Stepwise mutation of a nanobody against the toxin RelE

The target was the addiction module toxin RelE from Flavobacteriaceae: MNYKLKILPRAKFDLKEIAVWYDEEVQKGLGKRFLSSVKREMALVQKNPLFFQTKYDNNKTVLVRNFPYLIHYEIINSHIVVKAVLHTARSPKNYPK

The starting binder was a nanobody (VHH): QVKLEESGGGLVQAGRSLRLSCAASEHLDSSYVMGWFRQAPGKERESVAVIFWSGGFTSYADSVKGRFTISRDNAKKTLYLQMNSLKPEDTAVYYCAAINELNPRLVSWGQGTQVTVSS

The two are predicted to dock like this:
Amino acid sequence: MNYKLKILPRAKFDLKEIAVWYDEEVQKGLGKRFLSSVKREMALVQKNPLFFQTKYDNNKTVLVRNFPYLIHYEIINSHIVVKAVLHTARSPKNYPK
Amino acid sequence: QVKLEESGGGLVQAGRSLRLSCAASEHLDSSYVMGWFRQAPGKERESVAVIFWSGGFTSYADSVKGRFTISRDNAKKTLYLQMNSLKPEDTAVYYCAAINELNPRLVSWGQGTQVTVSS
């Protein structure tokens, strides 16, 4: 079964904001490294979509390798629906439903 | 606010090594990225090396890759920069920084330590 990736508008915004911030405020090129790590983690989820545990409601999380960010997603039919990308220290009040 | 205190700067001949230290006033958590930045006379301040407190991931400017190593000692709340094979173009004031990822406007800087590399 080949699951397709769907990145919701909020998650696209999160990814852009994080990548821009890393490049501008921390180190040039770090934003690209962050996005590459996100792409790598999503590819791993696509290969084994049920491997990761449900964490809250119907959502799963996966850590972006090397970065303190979690990708929040839900599996709906044959889609991996990415809802948000949030810092590991971010309050649960900011979590998607 | 985190207070940062750098040490270890000085005058050194090209090709030799120097180790910078940065002591933090409090324990940092996964909300921080720490790093070394430098500013040479007449140039903009640039990122040299960064380390994510969580996980220990590091990233280096191209100009220092393979020569500089950033590391940390969590028990001592200290960040290090090992600078090997120093070149005259490494001459700058080196700053330690702690950047809060949840509040990006919250950046703590040390006062800086001068590194001068002579030919």
């Amino acid at each position: 079964m080949n699951y397709k990736l769907k990145i919701l508008p909020r998650a696209k915004f999160d990814l852009k904001e994080i990548a821009v911030w890393y490049d501008e405020e921390v180190q040039k090129g770090l934003g690209k490294r962050f996005l590459s790590s996100v792409k790598r983690e999503m590819a791993l989820v696509q290969k084994n979509p049920l491997f990761f545990q449900t964490k809250y409601d119907n959502n799963k999380t996966v850590l972006v390798r090397n970065f303190p960010y979690l990708i929040h997603y839900e599996i709906i039919n044959s889609h991996i629906v990415v809802k948000a990308v949030l810092h590991t220290a971010r309050s649960p009040k900011n979590y998607p439903k | 606010q985190v207070k940062l205190e750098e040490s270890g700067g000085g005058l050194v001949q090209a090709g030799r090594s120097l180790r910078l230290s940065c002591a933090a006033s409090e324990h940092l958590d996964s909300s921080y990225v720490m790093g070394w930045f430098r500013q040479a006379p007449g140039k903009e301040r640039e990122s040299v090396a960064v380390i994510f407190w969580s996980g220990g991931f590091t990233s280096y400017a191209d100009s220092v890759k393979g020569r500089f190593t950033i590391s940390r000692d969590n028990a001592k709340k200290t960040l290090y920069l090992q600078m090997n094979s120093l070149k005259p173009e490494d001459t700058a004031v080196y700053y330690c920084a702690a950047i809060n990822e949840l509040n990006p406007r919250l950046v703590s800087w040390g006062q800086g330590t001068q590194v001068t590399v002579s030919s």

The site on RelE comprised helix residues Glu17, Ile18, Trp21, Tyr22, Glu25, Val26, Leu30 and Arg33, strand residues Tyr69 and His87, and loop residues Gln27, Asn66, Phe67, Pro68, Ala89 and Arg90. Numbering was sequential along each chain, with no antibody scheme applied. All structures and effects on binding were computed, and none was tested experimentally. Each step made one mutation in the working design, the best nanobody so far, and was compared with it.

Step 1 was p.Leu102Val in CDR3, annotated as affinity-neutral in the prediction. Leucine had packed against RelE His87 and Ala89. The shorter valine kept His87 and touched Arg90 in place of Ala89, apparently an even trade. Leu102 stayed.

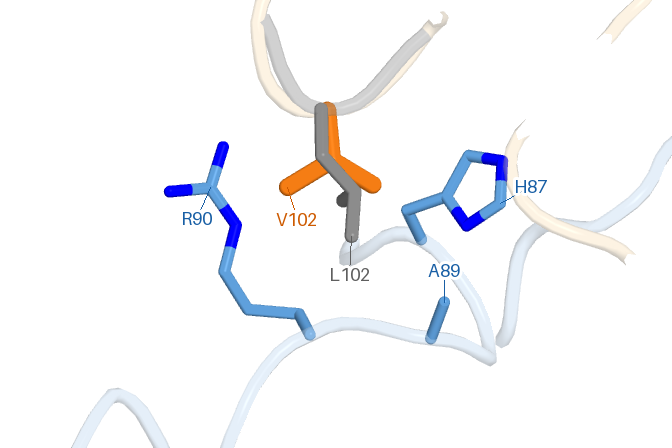
The p.Leu102Val mutation beside RelE His87, Ala89 and Arg90, with the old side chain gray, the new one orange and target residues blue. Each close-up shows one of several predicted models, with close polar atoms joined by dashes; the description keeps to bonds found in a majority of the models.

Step 2 was p.Ser59Val in CDR2, and the takeaway was that predicted binding deteriorated. Serine had hydrogen-bonded to RelE Gln27 and Arg33, with a backbone hydrogen bond to Gln27 as well. Valine, which has no hydroxyl, merely rested against Gln27, and the nanobody's framework Ser47 also lost its hydrogen bond and packing with that glutamine. The combined loss around Gln27 may have been the cost in this design. Ser59 was retained.

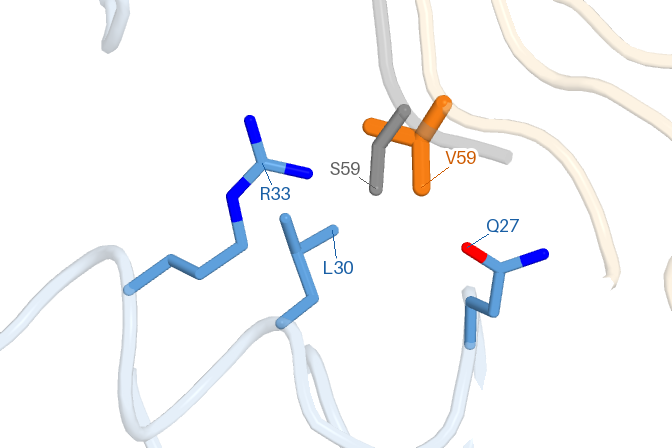
The p.Ser59Val mutation with RelE Gln27, Leu30 and Arg33.

Step 3 was p.Glu101Leu in CDR3. In silico, affinity declined sharply relative to the working design. Glutamate had packed against RelE Trp21, Tyr22 and His87 and hydrogen-bonded to the latter two. Leucine offers a hydrocarbon surface but cannot accept hydrogen bonds, which suggested that the carboxylate mattered. The variant had no reliable docked structure from which to read new contacts, and it was dropped.

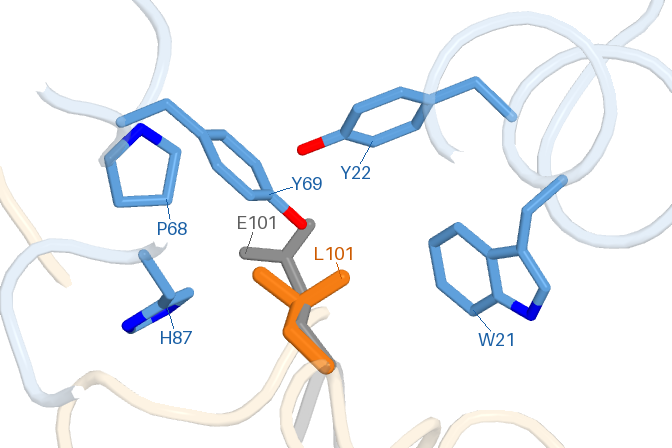
The p.Glu101Leu mutation among RelE Trp21, Tyr22, Pro68, Tyr69 and His87.

Step 4 was p.Phe52Tyr in CDR2, and the short version was likely much worse binding. The phenylalanine ring had sat against RelE Tyr22, Leu30, Phe67 and Pro68, a largely hydrophobic patch. The variant could not be placed on the target with confidence. Tyrosine adds only a hydroxyl, so a plausible inference was that the patch had no room or no partner for that polar group. Phe52 remained.

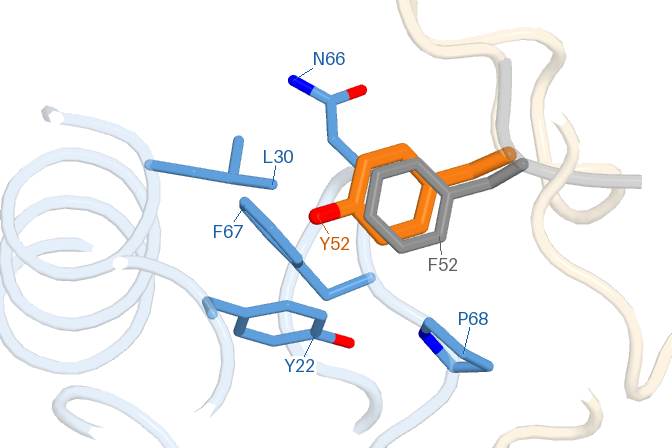
The p.Phe52Tyr variant laid onto the earlier design's pose, with RelE Tyr22, Leu30, Asn66, Phe67 and Pro68.

In step 5, with p.Ser59Asn, the modelled affinity fell. Asparagine still hydrogen-bonded to RelE Gln27 and Arg33, and it packed against both and against Leu30. The backbone bond from position 59 to Gln27 disappeared, while the nanobody's Val48 gained one to the same residue. These contacts did not explain the decline, though the longer amide may have fitted less comfortably than serine. The mutation was not kept.

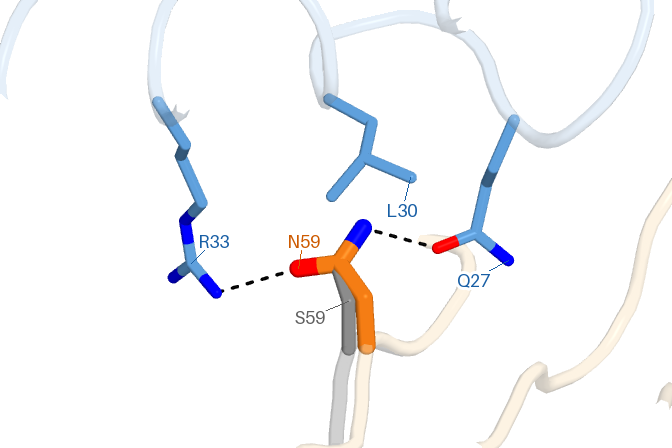
The p.Ser59Asn mutation next to RelE Gln27, Leu30 and Arg33.

Step 6 compared p.Ser31Thr in CDR1 with the working design, and the computed outcome was flat for binding. Serine had only grazed RelE His87 and Ala89, and threonine did the same. An extra methyl group at the margin of the interface seemed to have little to act on, so Ser31 stayed.

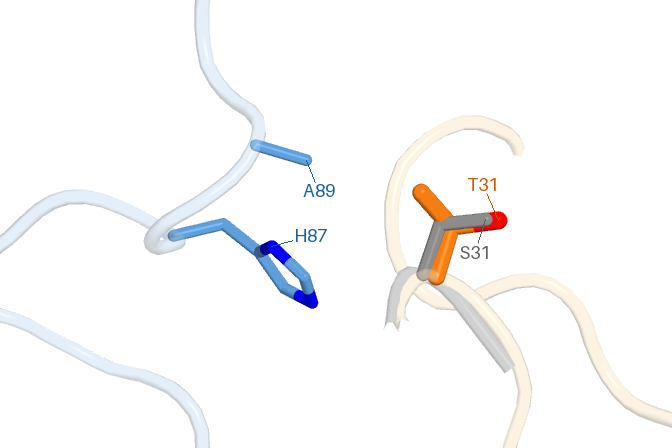
The p.Ser31Thr mutation near RelE His87 and Ala89.

Step 7 was p.Ser59Glu, annotated as strongly affinity-reducing in the model. Serine's bonds to RelE Gln27 and Arg33 gave way to a complex too uncertain to interpret. A carboxylate could in principle pair with Arg33, but glutamate is much longer than serine and costly to shield from water. A nearby opposite charge was apparently not enough, and the variant was set aside.

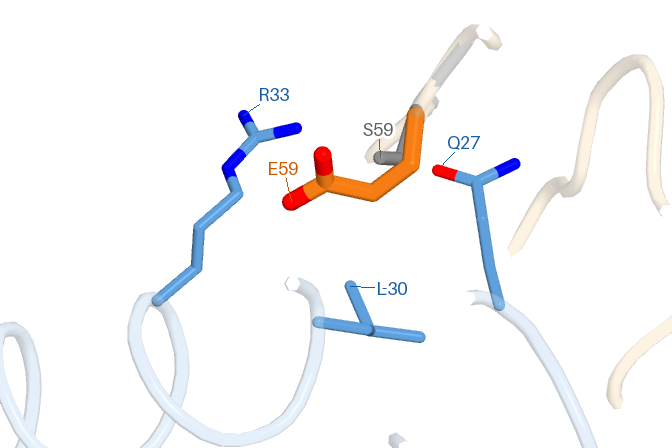
The p.Ser59Glu variant superposed on the earlier design's pose, with RelE Gln27, Leu30 and Arg33.

Step 8 was p.Val33Ile in CDR1, and here the takeaway was that predicted binding improved. Valine had packed only against RelE Val26. Isoleucine kept that contact and reached Trp21 and Tyr22 too. It preserves valine's branched shape while adding one carbon, which probably filled spare space beside the aromatic rings without bringing in a polar group. Ile33 entered the working design.

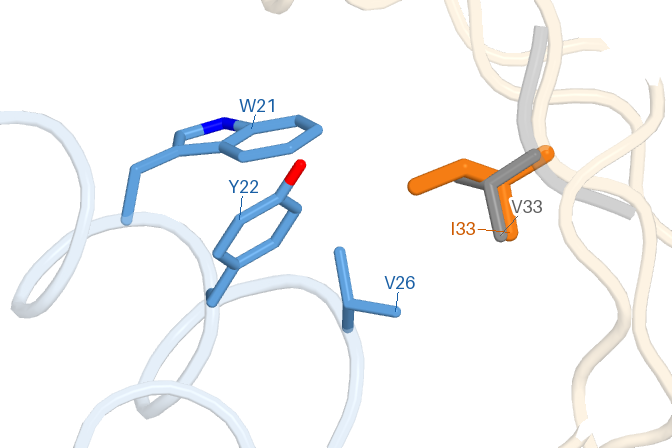
The p.Val33Ile mutation with RelE Trp21, Tyr22 and Val26.

Step 9 was p.Glu101Trp. In silico, this variant's affinity dropped far below that of the working design, and no dependable binding mode emerged. The indole removed the carboxylate that had bonded to RelE Tyr22 and His87 and put a large, rigid ring system in the space beside Trp21. Both lost bonding and crowding could have contributed. Glu101 was retained.

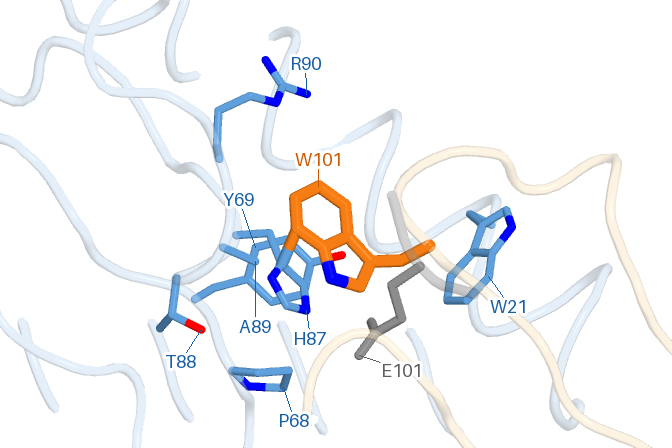
The p.Glu101Trp mutation with nearby RelE residues, including Trp21, Pro68, Tyr69 and His87.

Step 10 was p.Ser59Arg, and in short, binding was likely much worse. The model could not settle on a docked arrangement. Arginine would put a long, positively charged side chain where serine had bonded to RelE Gln27 and Arg33, so repulsion from Arg33 was possible. Since glutamate had also fared very badly, the length and charge of the two residues seemed a better common explanation than the sign of the charge. Ser59 stayed.

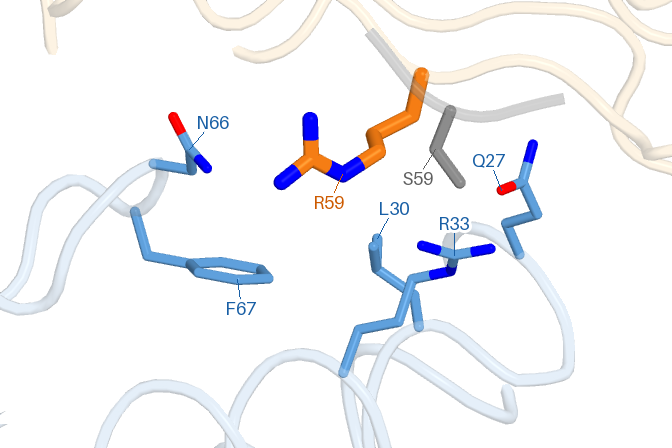
The p.Ser59Arg mutation with RelE Gln27, Leu30, Arg33, Asn66 and Phe67.

In step 11, with p.Pro104Arg in CDR3, the predicted affinity rose. Proline had packed against RelE Trp21. Arginine kept that packing and added a salt bridge to Glu17. Its long stem can lie along an aromatic ring while its charged tip reaches an acidic partner, and this added interaction probably accounted for the gain. Arg104 was carried forward alongside Ile33.

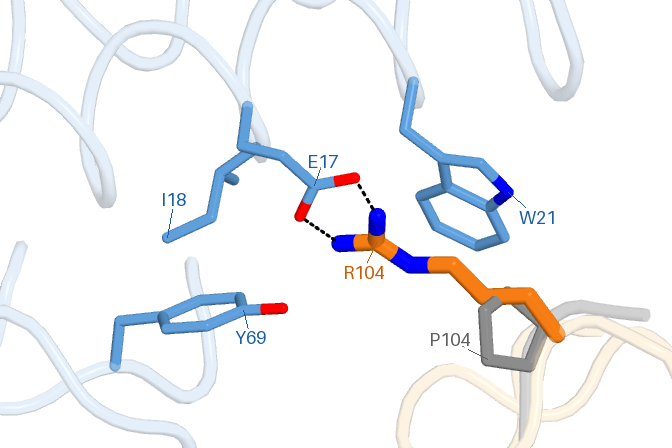
The p.Pro104Arg mutation with RelE Glu17, Ile18, Trp21 and Tyr69.

Step 12 set p.Leu102Ile against the working design, with a computed outcome that was level for binding. Isoleucine still packed against RelE His87 but gave up leucine's contact with Ala89. Together with the valine result, this suggested that the Ala89 contact was dispensable and that the exact aliphatic shape mattered little. Leu102 remained.

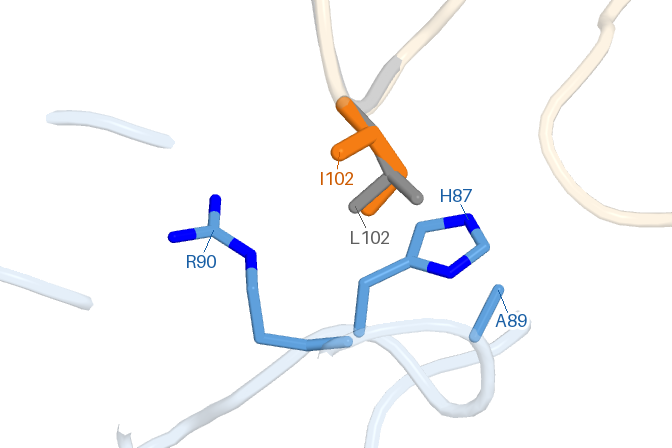
The p.Leu102Ile mutation beside RelE His87, Ala89 and Arg90.

Step 13 repeated p.Ser59Val, now alongside Ile33 and Arg104, and the predicted annotation was affinity-neutral. Valine again gave up serine's hydrogen bonds to RelE Gln27 and Arg33. This time it packed against Leu30 as well as Gln27, the nanobody's Ser47 kept its contacts, and its Leu102 gained one with RelE Arg90. These differences may have offset the missing bonds, so the penalty in step 2 appeared to depend on the surrounding design. With no gain, Ser59 stayed.

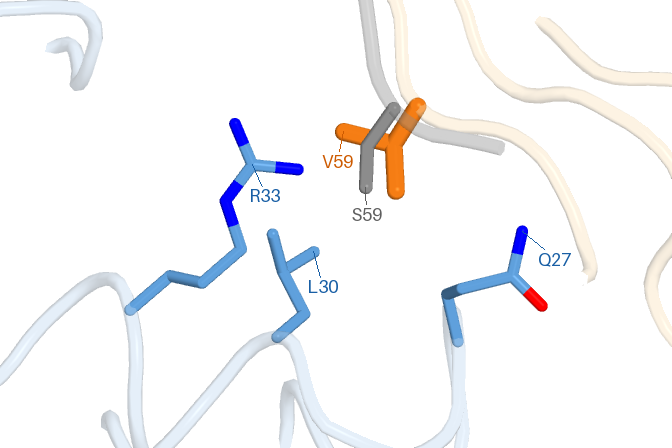
The p.Ser59Val mutation in the updated design, with RelE Gln27, Leu30 and Arg33.

Step 14 was p.Glu101Val, and the takeaway was weaker predicted binding. Valine packed against RelE Trp21 and His87 but lost both of glutamate's hydrogen bonds and all contact with Tyr22. The decline was milder than with leucine or tryptophan, perhaps because a small side chain was easier to accommodate. The mutation was discarded.

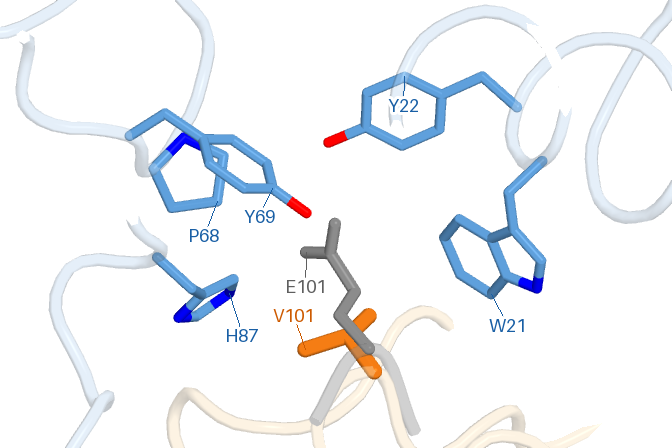
The p.Glu101Val mutation among RelE Trp21, Tyr22, Pro68, Tyr69 and His87.

Step 15 was p.Phe57Leu in CDR2. In silico, affinity was on par with the working design. By this stage phenylalanine packed against RelE Arg33 as well as its original partners, Asn66 and Phe67. Leucine kept those two and lost Arg33. A hydrophobic side chain therefore seemed sufficient here even without a ring, but it offered no advantage, and Phe57 was kept.

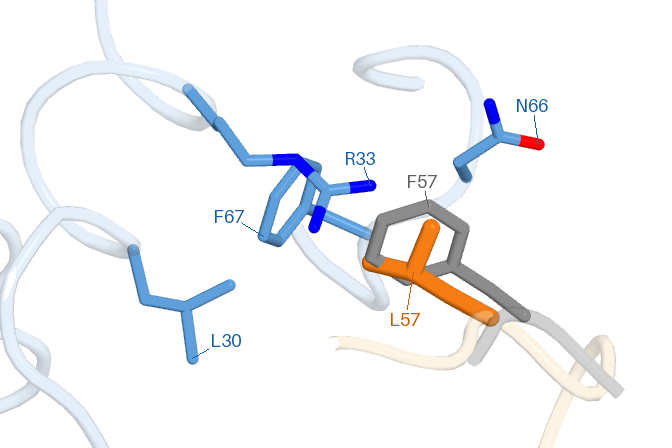
The p.Phe57Leu mutation with RelE Leu30, Arg33, Asn66 and Phe67.

Step 16 was p.Glu101Phe, and the short version was likely far poorer binding. The ring packed against RelE Trp21, Tyr22, His87 and additionally Pro68, but made neither of glutamate's hydrogen bonds. The nanobody's Phe52 also lost contact with RelE Leu30, and its Leu102 with Ala89, as though the ring had displaced its neighbors. Wider packing apparently could not replace the carboxylate, which every substitution here had removed. Glu101 stayed.

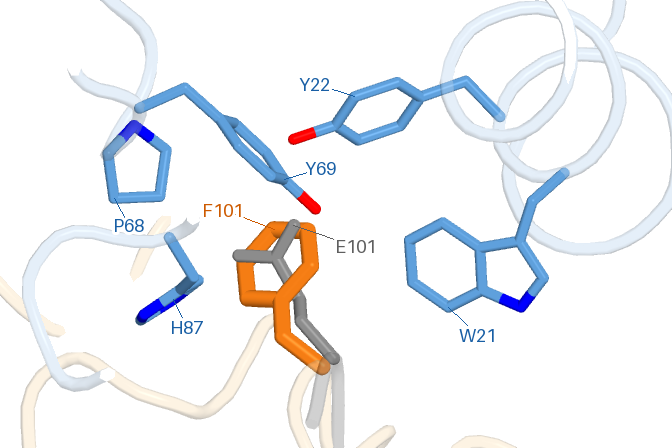
The p.Glu101Phe mutation among RelE Trp21, Tyr22, Pro68, Tyr69 and His87.

In step 17, with p.Trp53Leu in CDR2, the modelled affinity rose. Neither tryptophan nor leucine made a stable contact with the target, so direct contacts did not explain the gain. The nanobody's adjacent Ser54 did begin to pack against RelE Pro68, and removing the bulky indole may have let the loop settle closer. Leu53 was adopted.

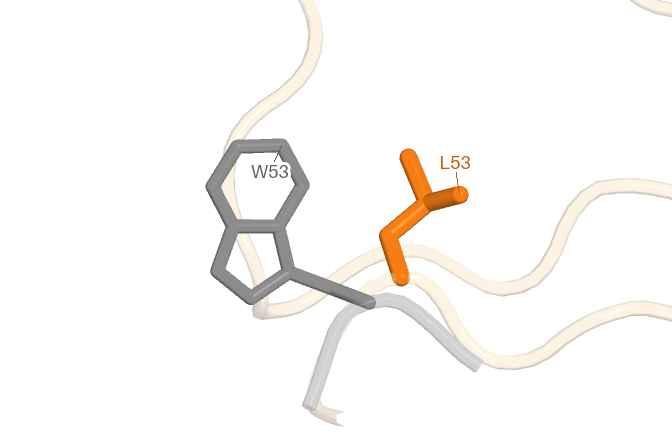
The p.Trp53Leu mutation, with no RelE residue close enough to be drawn.

The best design overall carried p.Val33Ile, p.Trp53Leu and p.Pro104Arg. It was predicted to bind far better than the starting nanobody, with a confidently modelled interface. Its sequence was: QVKLEESGGGLVQAGRSLRLSCAASEHLDSSYIMGWFRQAPGKERESVAVIFLSGGFTSYADSVKGRFTISRDNAKKTLYLQMNSLKPEDTAVYYCAAINELNRRLVSWGQGTQVTVSS

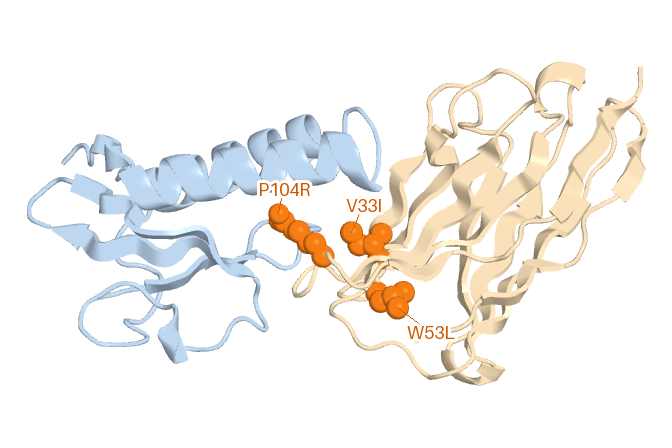
The whole final complex, with RelE pale blue, the nanobody pale orange and the side chains that differ from the start as orange spheres.

The predictions favored a binder that combined hydrophobic packing with a few well-placed polar groups. Nanobody Phe52 covered RelE Tyr22, Leu30, Phe67 and Pro68, while Ile33, Val50 and Ile99 between them covered Trp21 and Val26. Position 101 was best served by glutamate, which in the final model hydrogen-bonded to RelE Tyr22 and still packed against His87, although its bond to that histidine was no longer present. Arginine at 104 joined packing on Trp21 to a salt bridge with Glu17. Serine was the safest residue at 59, bonding to RelE Gln27 and Arg33, with the nanobody's Ser47 also holding Gln27.

Binder positions 57 and 102 tolerated the aliphatic replacements tried, position 31 took serine or threonine, and leucine was preferred to tryptophan at 53, just outside the contact surface. The changes to avoid, on these predictions, were a ring hydroxyl at 52, hydrophobic or aromatic replacements at 101, and long charged side chains at 59, where asparagine also did worse and valine at best broke even.